Optimizing a nanobody against a rhodanese-like domain protein

The target is a rhodanese-like domain-containing protein from the Rickettsiales endosymbiont of Stachyamoeba lipophora, and the sequence used here may be one domain of a longer protein. Rhodanese-like domains are a widespread fold, best known from enzymes that transfer sulfur.

The target sequence is: MYKILNRGDFVNNLHAQGDASCERIDNSVLSIEAFSKLQSDSKAILLDVRTQEEWQTIGSPDLSSISRQAVKISWRRSPDMEINPHFLDEIMHILNSKQPTIYVMCRSGARSFQASEFLKHHGFNAINIMDGFEGSTKGQGWKNSNLPWGL

The site is built mainly from two helical stretches of the target. One contributes L88, D89 and M92; the other runs from F113 to H122 and presents F113, Q114, E117, F118, K120, H121 and H122. Loops at the edge add W75, R76, I83 and P85. It is a mixed surface, with greasy patches around F118, L88 and I83, a pair of histidines at H121 and H122, and scattered charges.

The binder is a nanobody, a single antibody domain that contacts its target mostly through three loops, CDR1, CDR2 and CDR3. Residues are numbered sequentially along each chain as shown, not by an antibody scheme.

The starting binder sequence is: QVQLQESGGGLVQAGGSLRLSCAASGTGFSILSMGWYRQAPGKERELVASITSSGSAVYADSVKGRFTISRDNAKNTVYLQMNSLKPEDTAVYYCAVLVIYLSNGDIIRRYWGQGTQVTVSS

Predicted structure:
Amino acid sequence: MYKILNRGDFVNNLHAQGDASCERIDNSVLSIEAFSKLQSDSKAILLDVRTQEEWQTIGSPDLSSISRQAVKISWRRSPDMEINPHFLDEIMHILNSKQPTIYVMCRSGARSFQASEFLKHHGFNAINIMDGFEGSTKGQGWKNSNLPWGL
Amino acid sequence: QVQLQESGGGLVQAGGSLRLSCAASGTGFSILSMGWYRQAPGKERELVASITSSGSAVYADSVKGRFTISRDNAKNTVYLQMNSLKPEDTAVYYCAVLVIYLSNGDIIRRYWGQGTQVTVSS
């Protein structure tokens, strides 16, 4: 319990500062780790937060070998790339009160990091895939790691 | 920088009500979500309620029907109306605000308030 001492000349109003240690806990994984976790946890989901255009032109994960489908809900919508105002409602509809582990993926990990932090703020167990579908400085990505994918 | 001003809280008898508020100030960011977590002694911090800038809300099962979260977008302020309080609601309540920075739209940060004690006596 934090105790505030009021001595007339002592601070009674504390400004909240960002708690970097709480906000910077990185529970991200690589795409190869995420696929392994999806194989071992039948309730976990893969959430692909790229745009419709990316799914159509670049391809997307193919989870048919483990009898699942990636959930596709854009975090940012083309062409303006503004944050999808319906993102929370859309994921809540798919989950239907379930609380699965959610592996979040975009092209290179940046959008999916934002989406995973958003979901964690709302109480979901979200884990960022830091190398995305096409890779980043953090890893080769889903596609280049020969994980299953298609158009 | 984000600055948070929390108010509300205190001691209340079971069945009573309290209203928490948390105002976010500063420039250079857009607020994605606001809400509260709570932490009782010996327990992990848990979500109580959260609300997006568009008004979508999530509630912990233990507070549904008793607590209501709302926000005033013009004041960047979130409110938690806590009704029918129970001794099990006793905890420190932390305002949580998730922002995205306008100058670098890839930077997302969560800020925590200092915490406000809520004590519900039986």
């Amino acid at each position: 319990m934090y105790k505030i001492l009021n001595r007339g000349d002592f601070v009674n109003n504390l400004h909240a500062q960002g708690d970097a240690s709480c906000e910077r806990i990185d529970n991200s994984v690589l795409s190869i780790e995420a696929f392994s976790k999806l194989q071992s946890d039948s309730k976990a989901i893969l959430l692909d937060v790229r745009t419709q255009e990316e799914w159509q032109t670049i391809g997307s994960p193919d989870l048919s070998s483990i009898s699942r489908q990636a959930v596709k809900i854009s975090w940012r919508r083309s062409p303006d790339m503004e944050i999808n105002p319906h993102f929370l409602d859309e994921i809540m509809h798919i989950l239907n009160s379930k609380q699965p582990t959610i592996y979040v993926m975009c092209r290179s990990g940046a959008r999916s990091f934002q989406a995973s932090e958003f979901l964690k703020h709302h109480g979901f167990n979200a884990i960022n895939i830091m190398d995305g579908f096409e890779g980043s400085t953090k890893g080769q990505g889903w596609k280049n790691s020969n994980l299953p994918w298609g158009l | 920088q984000v600055q948070l001003q929390e108010s509300g809280g205190g001691l209340v008898q079971a069945g009573g009500s309290l209203r928490l508020s948390c105002a976010a100030s500063g420039t250079g960011f857009s607020i994605l979500s606001m809400g509260w977590y709570r932490q009782a002694p010996g327990k992990e911090r848990e979500l109580v309620a959260s609300i997006t800038s568009s008004g979508s809300a999530v509630y912990a099962d233990s507070v549904k029907g008793r607590f209501t979260i709302s926000r005033d977008n013009a004041k960047n302020t979130v409110y938690l109306q806590m009704n029918s309080l129970k001794p099990e609601d006793t905890a420190v309540y932390y305002c949580a605000v998730l922002v995205i920075y306008l100058s670098n739209g890839d930077i997302i940060r969560r800020y925590w308030g200092q915490g406000t004690q809520v004590t519900v006596s039986s």

In the starting model, L32 in CDR1 of the binder sits against the target's W75 and I83, while S33 hydrogen-bonds to H122 and touches H121. In CDR2, T52 rests on L88 and F118, S50 bonds to H122, S56 bonds to D89, and V58 covers L88 and M92. In CDR3, L98 lies against F118 and H121, and I108 against F113, Q114 and E117. Framework residue Y37 bonds to the backbone of K120 and H121. All structures and all binding outcomes described here are computed; none has been measured. Each trial changes the baseline, meaning the best design so far, by one or two substitutions.

Trial 1 makes the substitution G to S at position 105, in CDR3 of the binder. The predicted hold on the target is neither tighter nor looser, so the starting design stays the baseline. G105 bonds through its backbone to the target's R76 and Q114, and S105 keeps both bonds. A small side chain that leaves the backbone bonds in place probably has little to change.

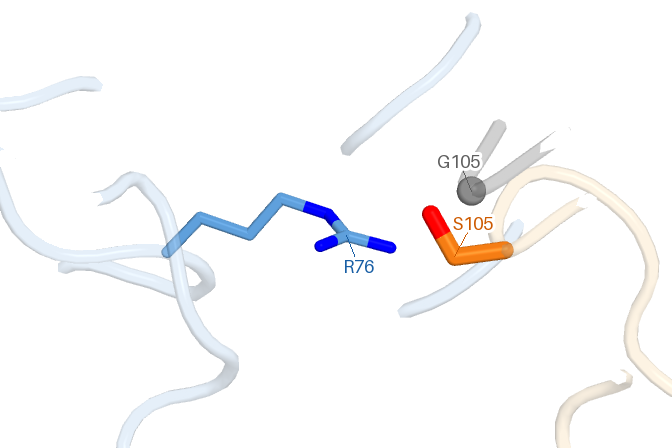
G to S at position 105 of the binder, with the old side chain in gray, the new one in orange and the target's R76 in blue. The close-ups each come from a single predicted structure, whose polar contacts are dashed; some don't hold up in repeat predictions, and the text doesn't count them.

Trial 2 combines two CDR3 substitutions, D to H at position 106 and I to F at position 108. The predicted effect of the pair on binding is strongly unfavorable, and the baseline is unchanged. H106 gains a backbone hydrogen bond to the target's Q114, where D106 has only slight contact. F108 still touches Q114 and E117 but exchanges the target's F113 for W75. The larger aromatic ring may fit poorly where isoleucine sat, though the trial cannot say which substitution does the harm.

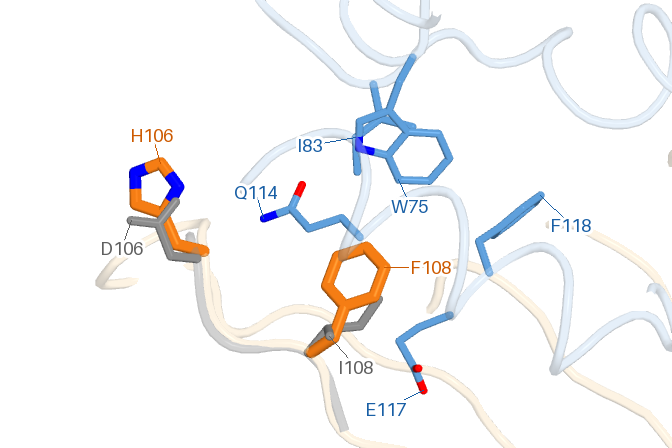
D to H at position 106 and I to F at position 108, with the old binder laid onto the new pose and the target's W75, I83, Q114, E117 and F118 drawn.

Trial 3 makes the substitution R to E at position 109, in CDR3. With it, the complex is predicted to form much less readily, and the baseline stands. R109 only grazes the target's A20 and E23, and E109 settles against nothing in particular. Binder residue S54 also loses its hydrogen bond to the backbone of the target's P85. Reversing the charge near the acidic E23 probably replaces a mild attraction with repulsion, although such light contacts hardly account for so large a drop.

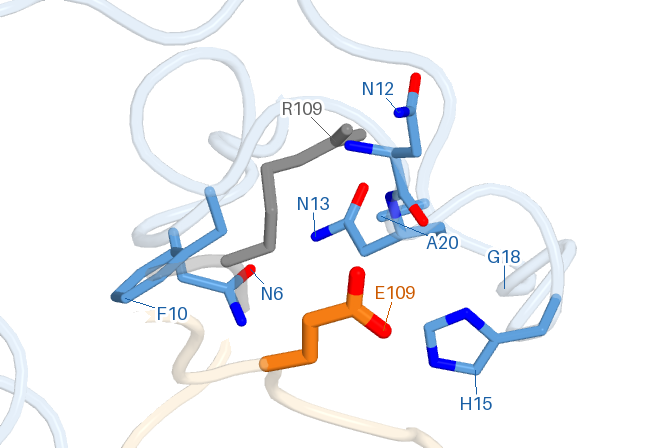
R to E at position 109, with the target's N6, F10, N12, N13, H15, G18 and A20 drawn.

Trial 4 makes the substitution T to A at position 52, in CDR2. The variant is predicted to be a stronger binder than the baseline, and it becomes the new baseline. T52 rests on the target's L88 and F118; A52 touches them, and H122, only lightly, and the S54 bond to the backbone of P85 is absent. The contact list therefore shrinks and does not explain the gain. One possible reason is that alanine no longer places a polar hydroxyl against two hydrophobic side chains.

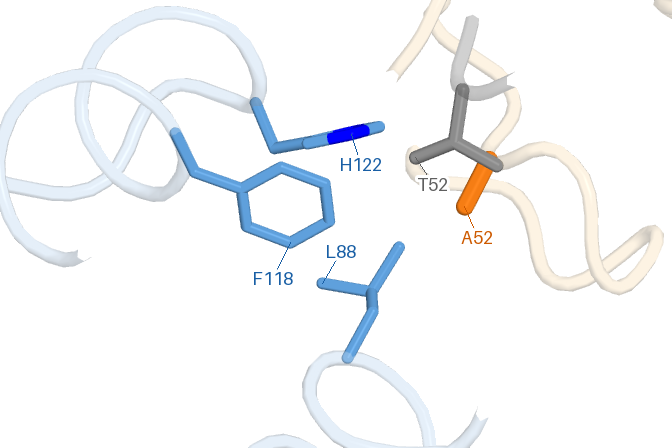
T to A at position 52, with the target's L88, F118 and H122 drawn.

Trial 5 combines L to F at position 98 with R to D at position 110, both in CDR3. Together they appear detrimental to binding in the prediction, and the T52A design remains the baseline. F98 keeps L98's contacts with the target's F118 and H121 and adds E117. R110 packs on H121, whereas D110 forms a salt bridge with the target's R24. On paper the contacts improve, so they do not explain the loss, and the two substitutions cannot be separated here.

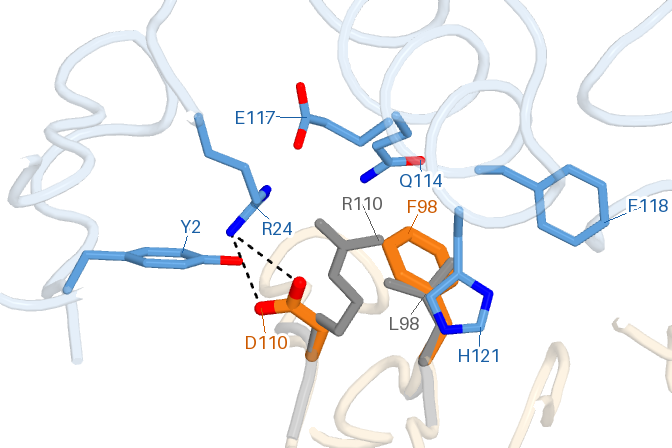
L to F at position 98 and R to D at position 110, with the old binder laid onto the new pose and the target's Y2, R24, Q114, E117, F118 and H121 drawn.

Trial 6 makes the substitution A to L at position 57, in CDR2. No effect on affinity is expected, and the baseline is kept. Both A57 and L57 make only slight contact with the target's M92. Around them, L47 gains contact with G123 and S54 regains its bond to the backbone of P85, while I100 loses its contact with I83. The added bulk seems to find no hydrophobic surface to cover, which would fit a neutral result.

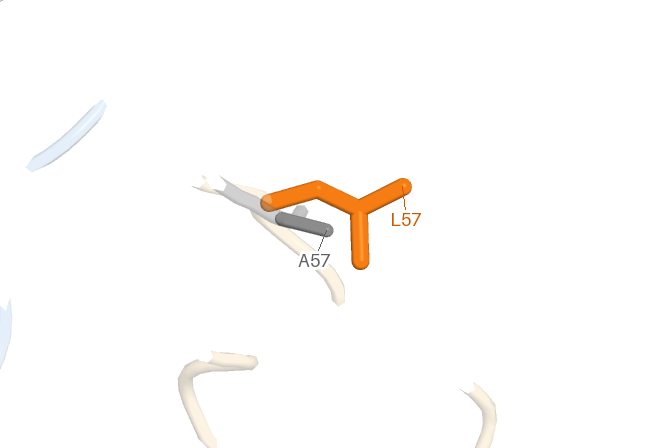
A to L at position 57, with the old binder laid onto the new pose and no target residue close enough to be drawn.

Trial 7 makes the substitution S to D at position 33, in CDR1. The predicted hold on the target is far looser, and the baseline does not move. S33 touches the target's H121 and H122 and hydrogen-bonds to H122. For D33 the modelling gives no trustworthy arrangement of the complex, so there are no new contacts to read. Serine is small and neutral; aspartate brings a full negative charge into a close-packed spot, and that is probably costly unless a positive partner offsets it.

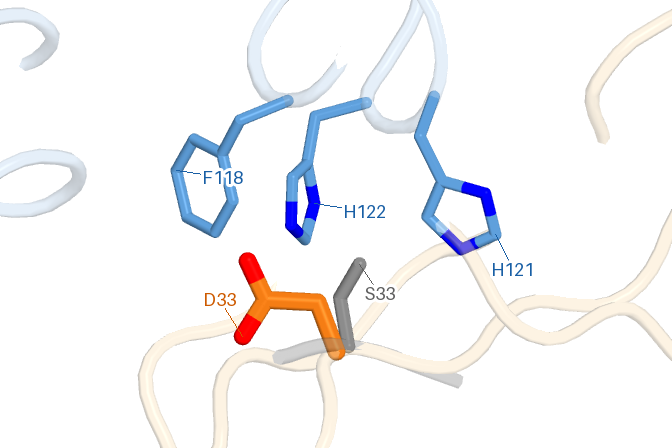
S to D at position 33, with the variant laid onto the earlier design's pose and the target's F118, H121 and H122 drawn.

Trial 8 makes the substitution L to E at position 98, in CDR3. Its predicted effect on binding is strongly unfavorable, and the baseline holds. L98 lies against the target's F118 and H121; with E98, no reliable pose emerges. A negative charge is a poor replacement for a greasy side chain facing F118, and the target's acidic E117 close by probably makes matters worse.

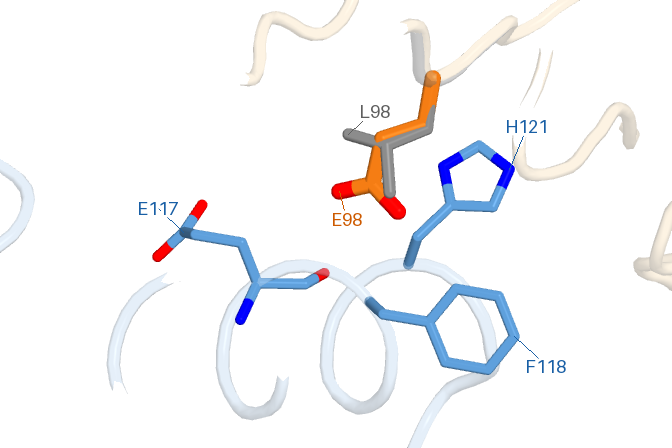
L to E at position 98, with the variant laid onto the earlier design's pose and the target's E117, F118 and H121 drawn.

Trial 9 makes the substitution R to Y at position 110, in CDR3. The complex is predicted to form about as readily as before, so the baseline stays. R110 packs only on the target's H121. Y110 touches R24, E117 and H121 and hydrogen-bonds to E117, both to its side chain and to its backbone. Meanwhile Y37 loses its bond to the backbone of K120, and I108 loses contact with F113. The new contacts are probably offset by those given up.

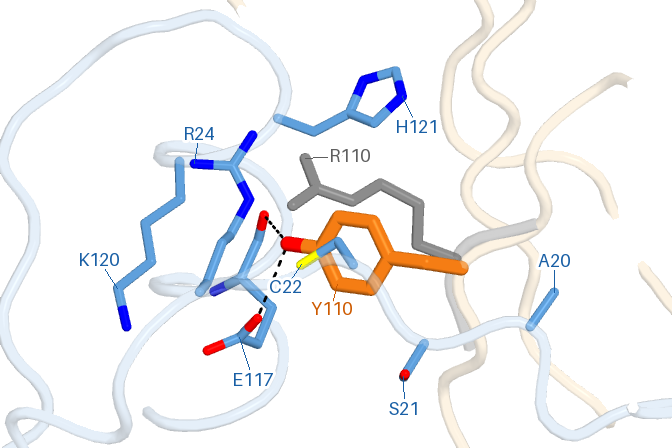
R to Y at position 110, with the old binder laid onto the new pose and the target's A20, S21, C22, R24, E117, K120 and H121 drawn.

Trial 10 makes the substitution L to I at position 98. The variant is predicted to be a much weaker binder than the baseline, which is retained. I98 still touches the target's H121 but loses F118, and I108 lets go of E117. Leucine and isoleucine are equally greasy and nearly the same size, so the difference probably lies in shape: isoleucine branches closer to the backbone and seems not to fill the same space.

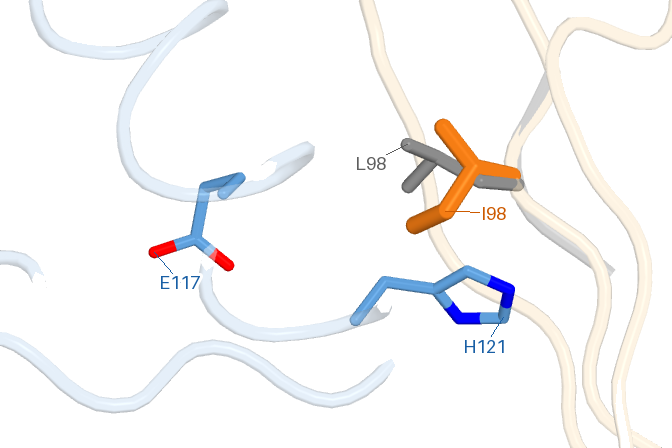
L to I at position 98, with the old binder laid onto the new pose and the target's E117 and H121 drawn.

Trial 11 makes the substitution G to K at position 105. It appears inconsequential for binding in the prediction, and the baseline is unchanged. In the current baseline G105 makes only light contact with the target's Q114. K105 forms a salt bridge with E82 and backbone hydrogen bonds to R76 and Q114, but the neighboring D106 loses its salt bridge with R76. One charge pair replaces another, which may be why the balance stays level.

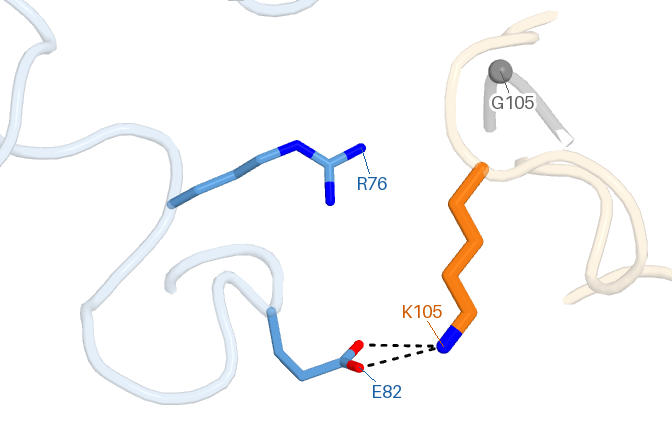
G to K at position 105, with the old binder laid onto the new pose and the target's R76 and E82 drawn.

Trial 12 makes the substitution M to T at position 34, in CDR1. No effect on affinity is expected, and the baseline carries on. M34 and T34 both make only slight contact with the target's H121. Y37 loses its bond to the backbone of K120, evidently without a clear predicted cost. A side chain with so little contact probably has little say in binding.

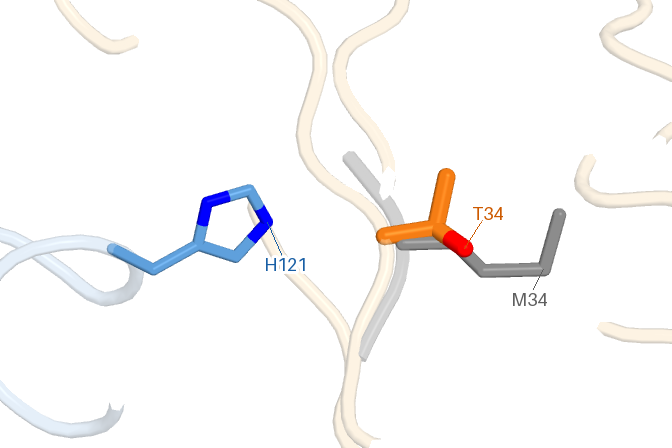
M to T at position 34, with the old binder laid onto the new pose and the target's H121 drawn.

Trial 13 combines G to S at position 35, in CDR1, with I to R at position 108, in CDR3. The predicted hold on the target is far looser, and the baseline remains. G35 only brushes the target's H121, while I108 packs on F113, Q114 and E117. The pair yields no dependable pose. Putting a charged arginine where a greasy side chain meets F113 is the likelier problem, but the two substitutions were not tested apart.

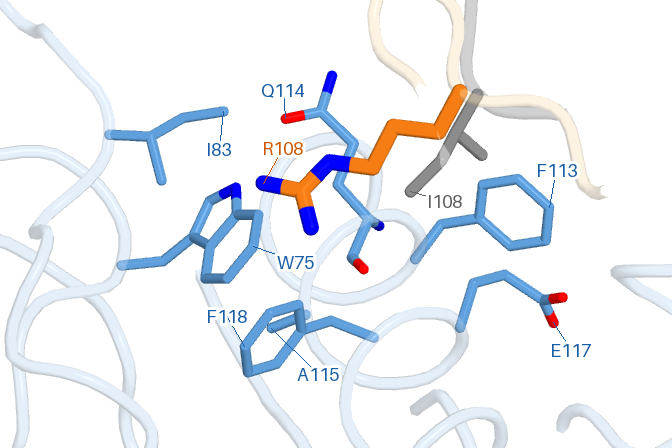
I to R at position 108, with the variant laid onto the earlier design's pose and the target's W75, I83, F113, Q114, A115, E117 and F118 drawn.

Trial 14 combines D to G at position 106 with R to T at position 110, both in CDR3. The pair's predicted effect on binding is favorable, and this design becomes the baseline. D106 has a salt bridge with the target's R76 and a backbone bond to Q114; G106 keeps only the backbone bond, and G105 gains one to Q114 as well. R110 packs on H121, while T110 makes light contact with A20 and H121. Losing a salt bridge would not suggest a gain, so the contacts explain it only in part, and credit cannot be split between the two.

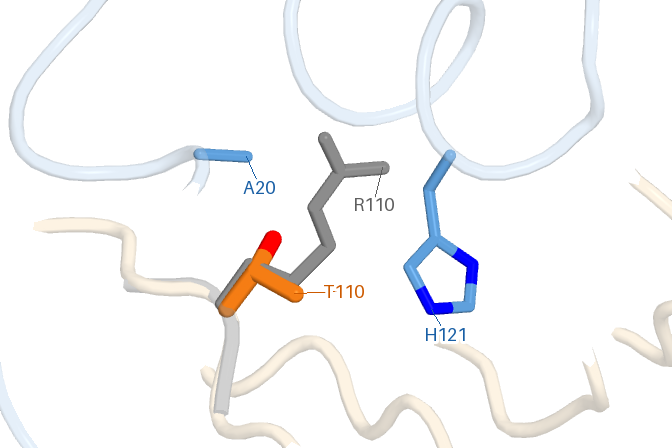
R to T at position 110, with the old binder laid onto the new pose and the target's A20 and H121 drawn.

Trial 15 returns to G to S at position 105, now on the new baseline. The complex is predicted to form about as readily as before, and the baseline is kept. G105 has a backbone hydrogen bond to the target's Q114, and S105 retains only slight contact there. The neighboring G106 also bonds to Q114 in the baseline, which may make this bond dispensable.

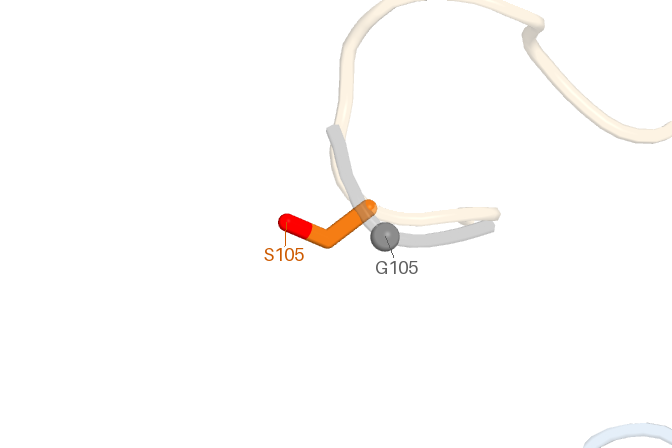
G to S at position 105 on the later baseline, with no target residue close enough to be drawn.

Trial 16 makes the substitution L to F at position 98, this time alone. The variant is predicted to be a much weaker binder than the baseline, which stays in place. The binder adopts a different pose, in which F98 leaves the target's F118 and packs on F10, H121 and H122. The ring is greasy enough but larger and flatter than leucine, and it probably cannot occupy the same space without moving the binder.

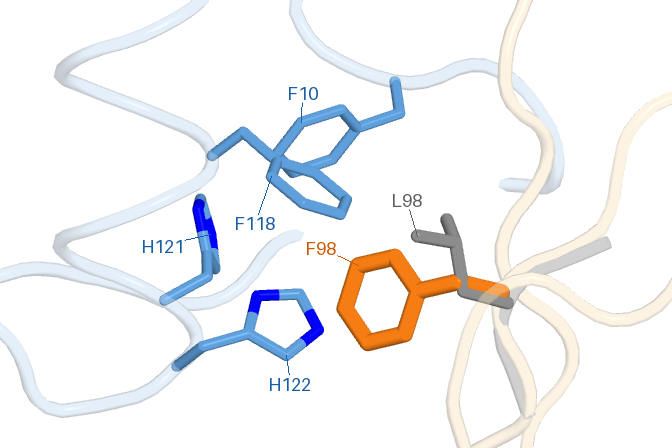
L to F at position 98, with the old binder laid onto the new pose and the target's F10, F118, H121 and H122 drawn.

Trial 17 makes the substitution A to T at position 96, at the start of CDR3. It appears beneficial to binding in the prediction, and it is carried forward as the baseline. A96 bonds to the target's H121 through its backbone; T96 hydrogen-bonds to H121 with its side chain and also packs on it. S33 now bonds to H121 instead of H122, and L47 loses its contact with H122. Threonine offers both a hydroxyl and a methyl group, which probably suits a histidine that can accept polar and nonpolar contact.

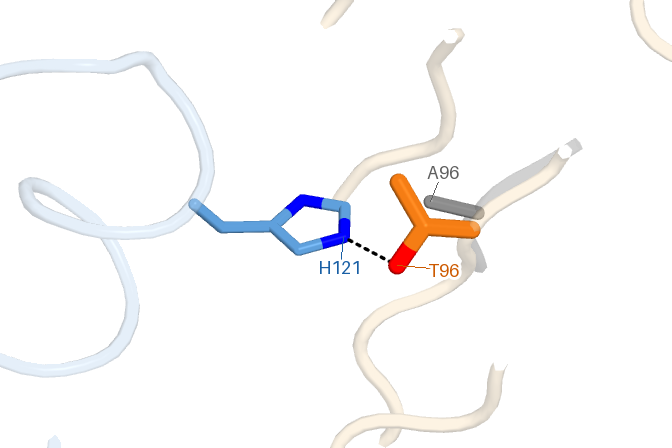
A to T at position 96, with the target's H121 drawn.

Trial 18 combines L to T at position 32, in CDR1, with S to Q at position 50, in CDR2. A large detrimental effect on affinity is predicted, so the baseline is not replaced. L32 packs on the target's W75, I83 and F118, and S50 bonds to and packs on H122. With T32 and Q50 together, no credible pose is found. Threonine is smaller and more polar than leucine, and glutamine bulkier than serine, so either could be at fault.

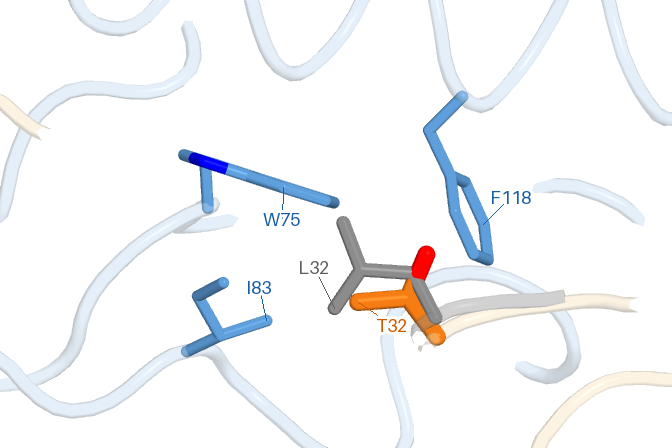
L to T at position 32, with the variant laid onto the earlier design's pose and the target's W75, I83 and F118 drawn.

The best design overall is therefore the one from trial 17, which carries T52A, D106G, R110T and A96T and is predicted to bind far better than the starting design.

The final binder sequence is: QVQLQESGGGLVQAGGSLRLSCAASGTGFSILSMGWYRQAPGKERELVASIASSGSAVYADSVKGRFTISRDNAKNTVYLQMNSLKPEDTAVYYCTVLVIYLSNGGIIRTYWGQGTQVTVSS

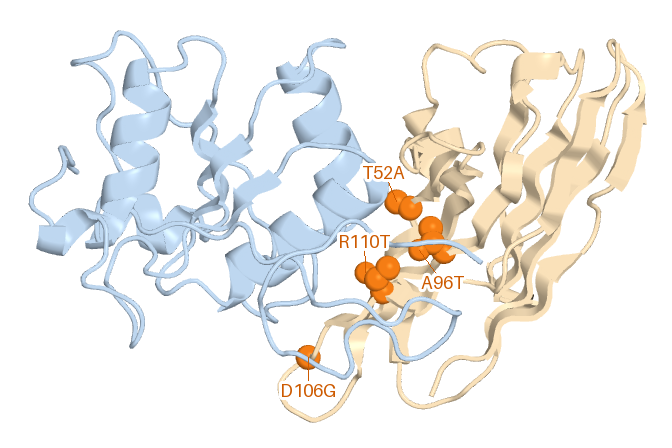
The whole final complex, with the target in pale blue, the binder in pale orange and the side chains that differ from the start as orange spheres.

What the predictions favor is a greasy core framed by small polar residues. Position 98 is the clearest case: leucine facing the target's F118 and H121 is preferred, and isoleucine, phenylalanine and glutamate are all predicted to be much worse, so shape matters there as well as greasiness. Leucine at 32, against W75, I83 and F118, and isoleucine at 108, against F113, Q114 and E117, look worth keeping, though their replacements were tried only in pairs. Next to the histidines, the predictions favor a small neutral serine at 33 over aspartate, and threonine at 96 over alanine. Serine at 50 also bonds to H122, but its own importance is untested. Alanine is favored over threonine at 52, beneath L88 and F118. Glycine at 106 and threonine at 110 are favored as a pair. Positions 34, 57 and 105 tolerate the changes tried, so they offer freedom rather than leverage. The main things to avoid are negative charge at 33, 98 and 109, and altered shape at 98.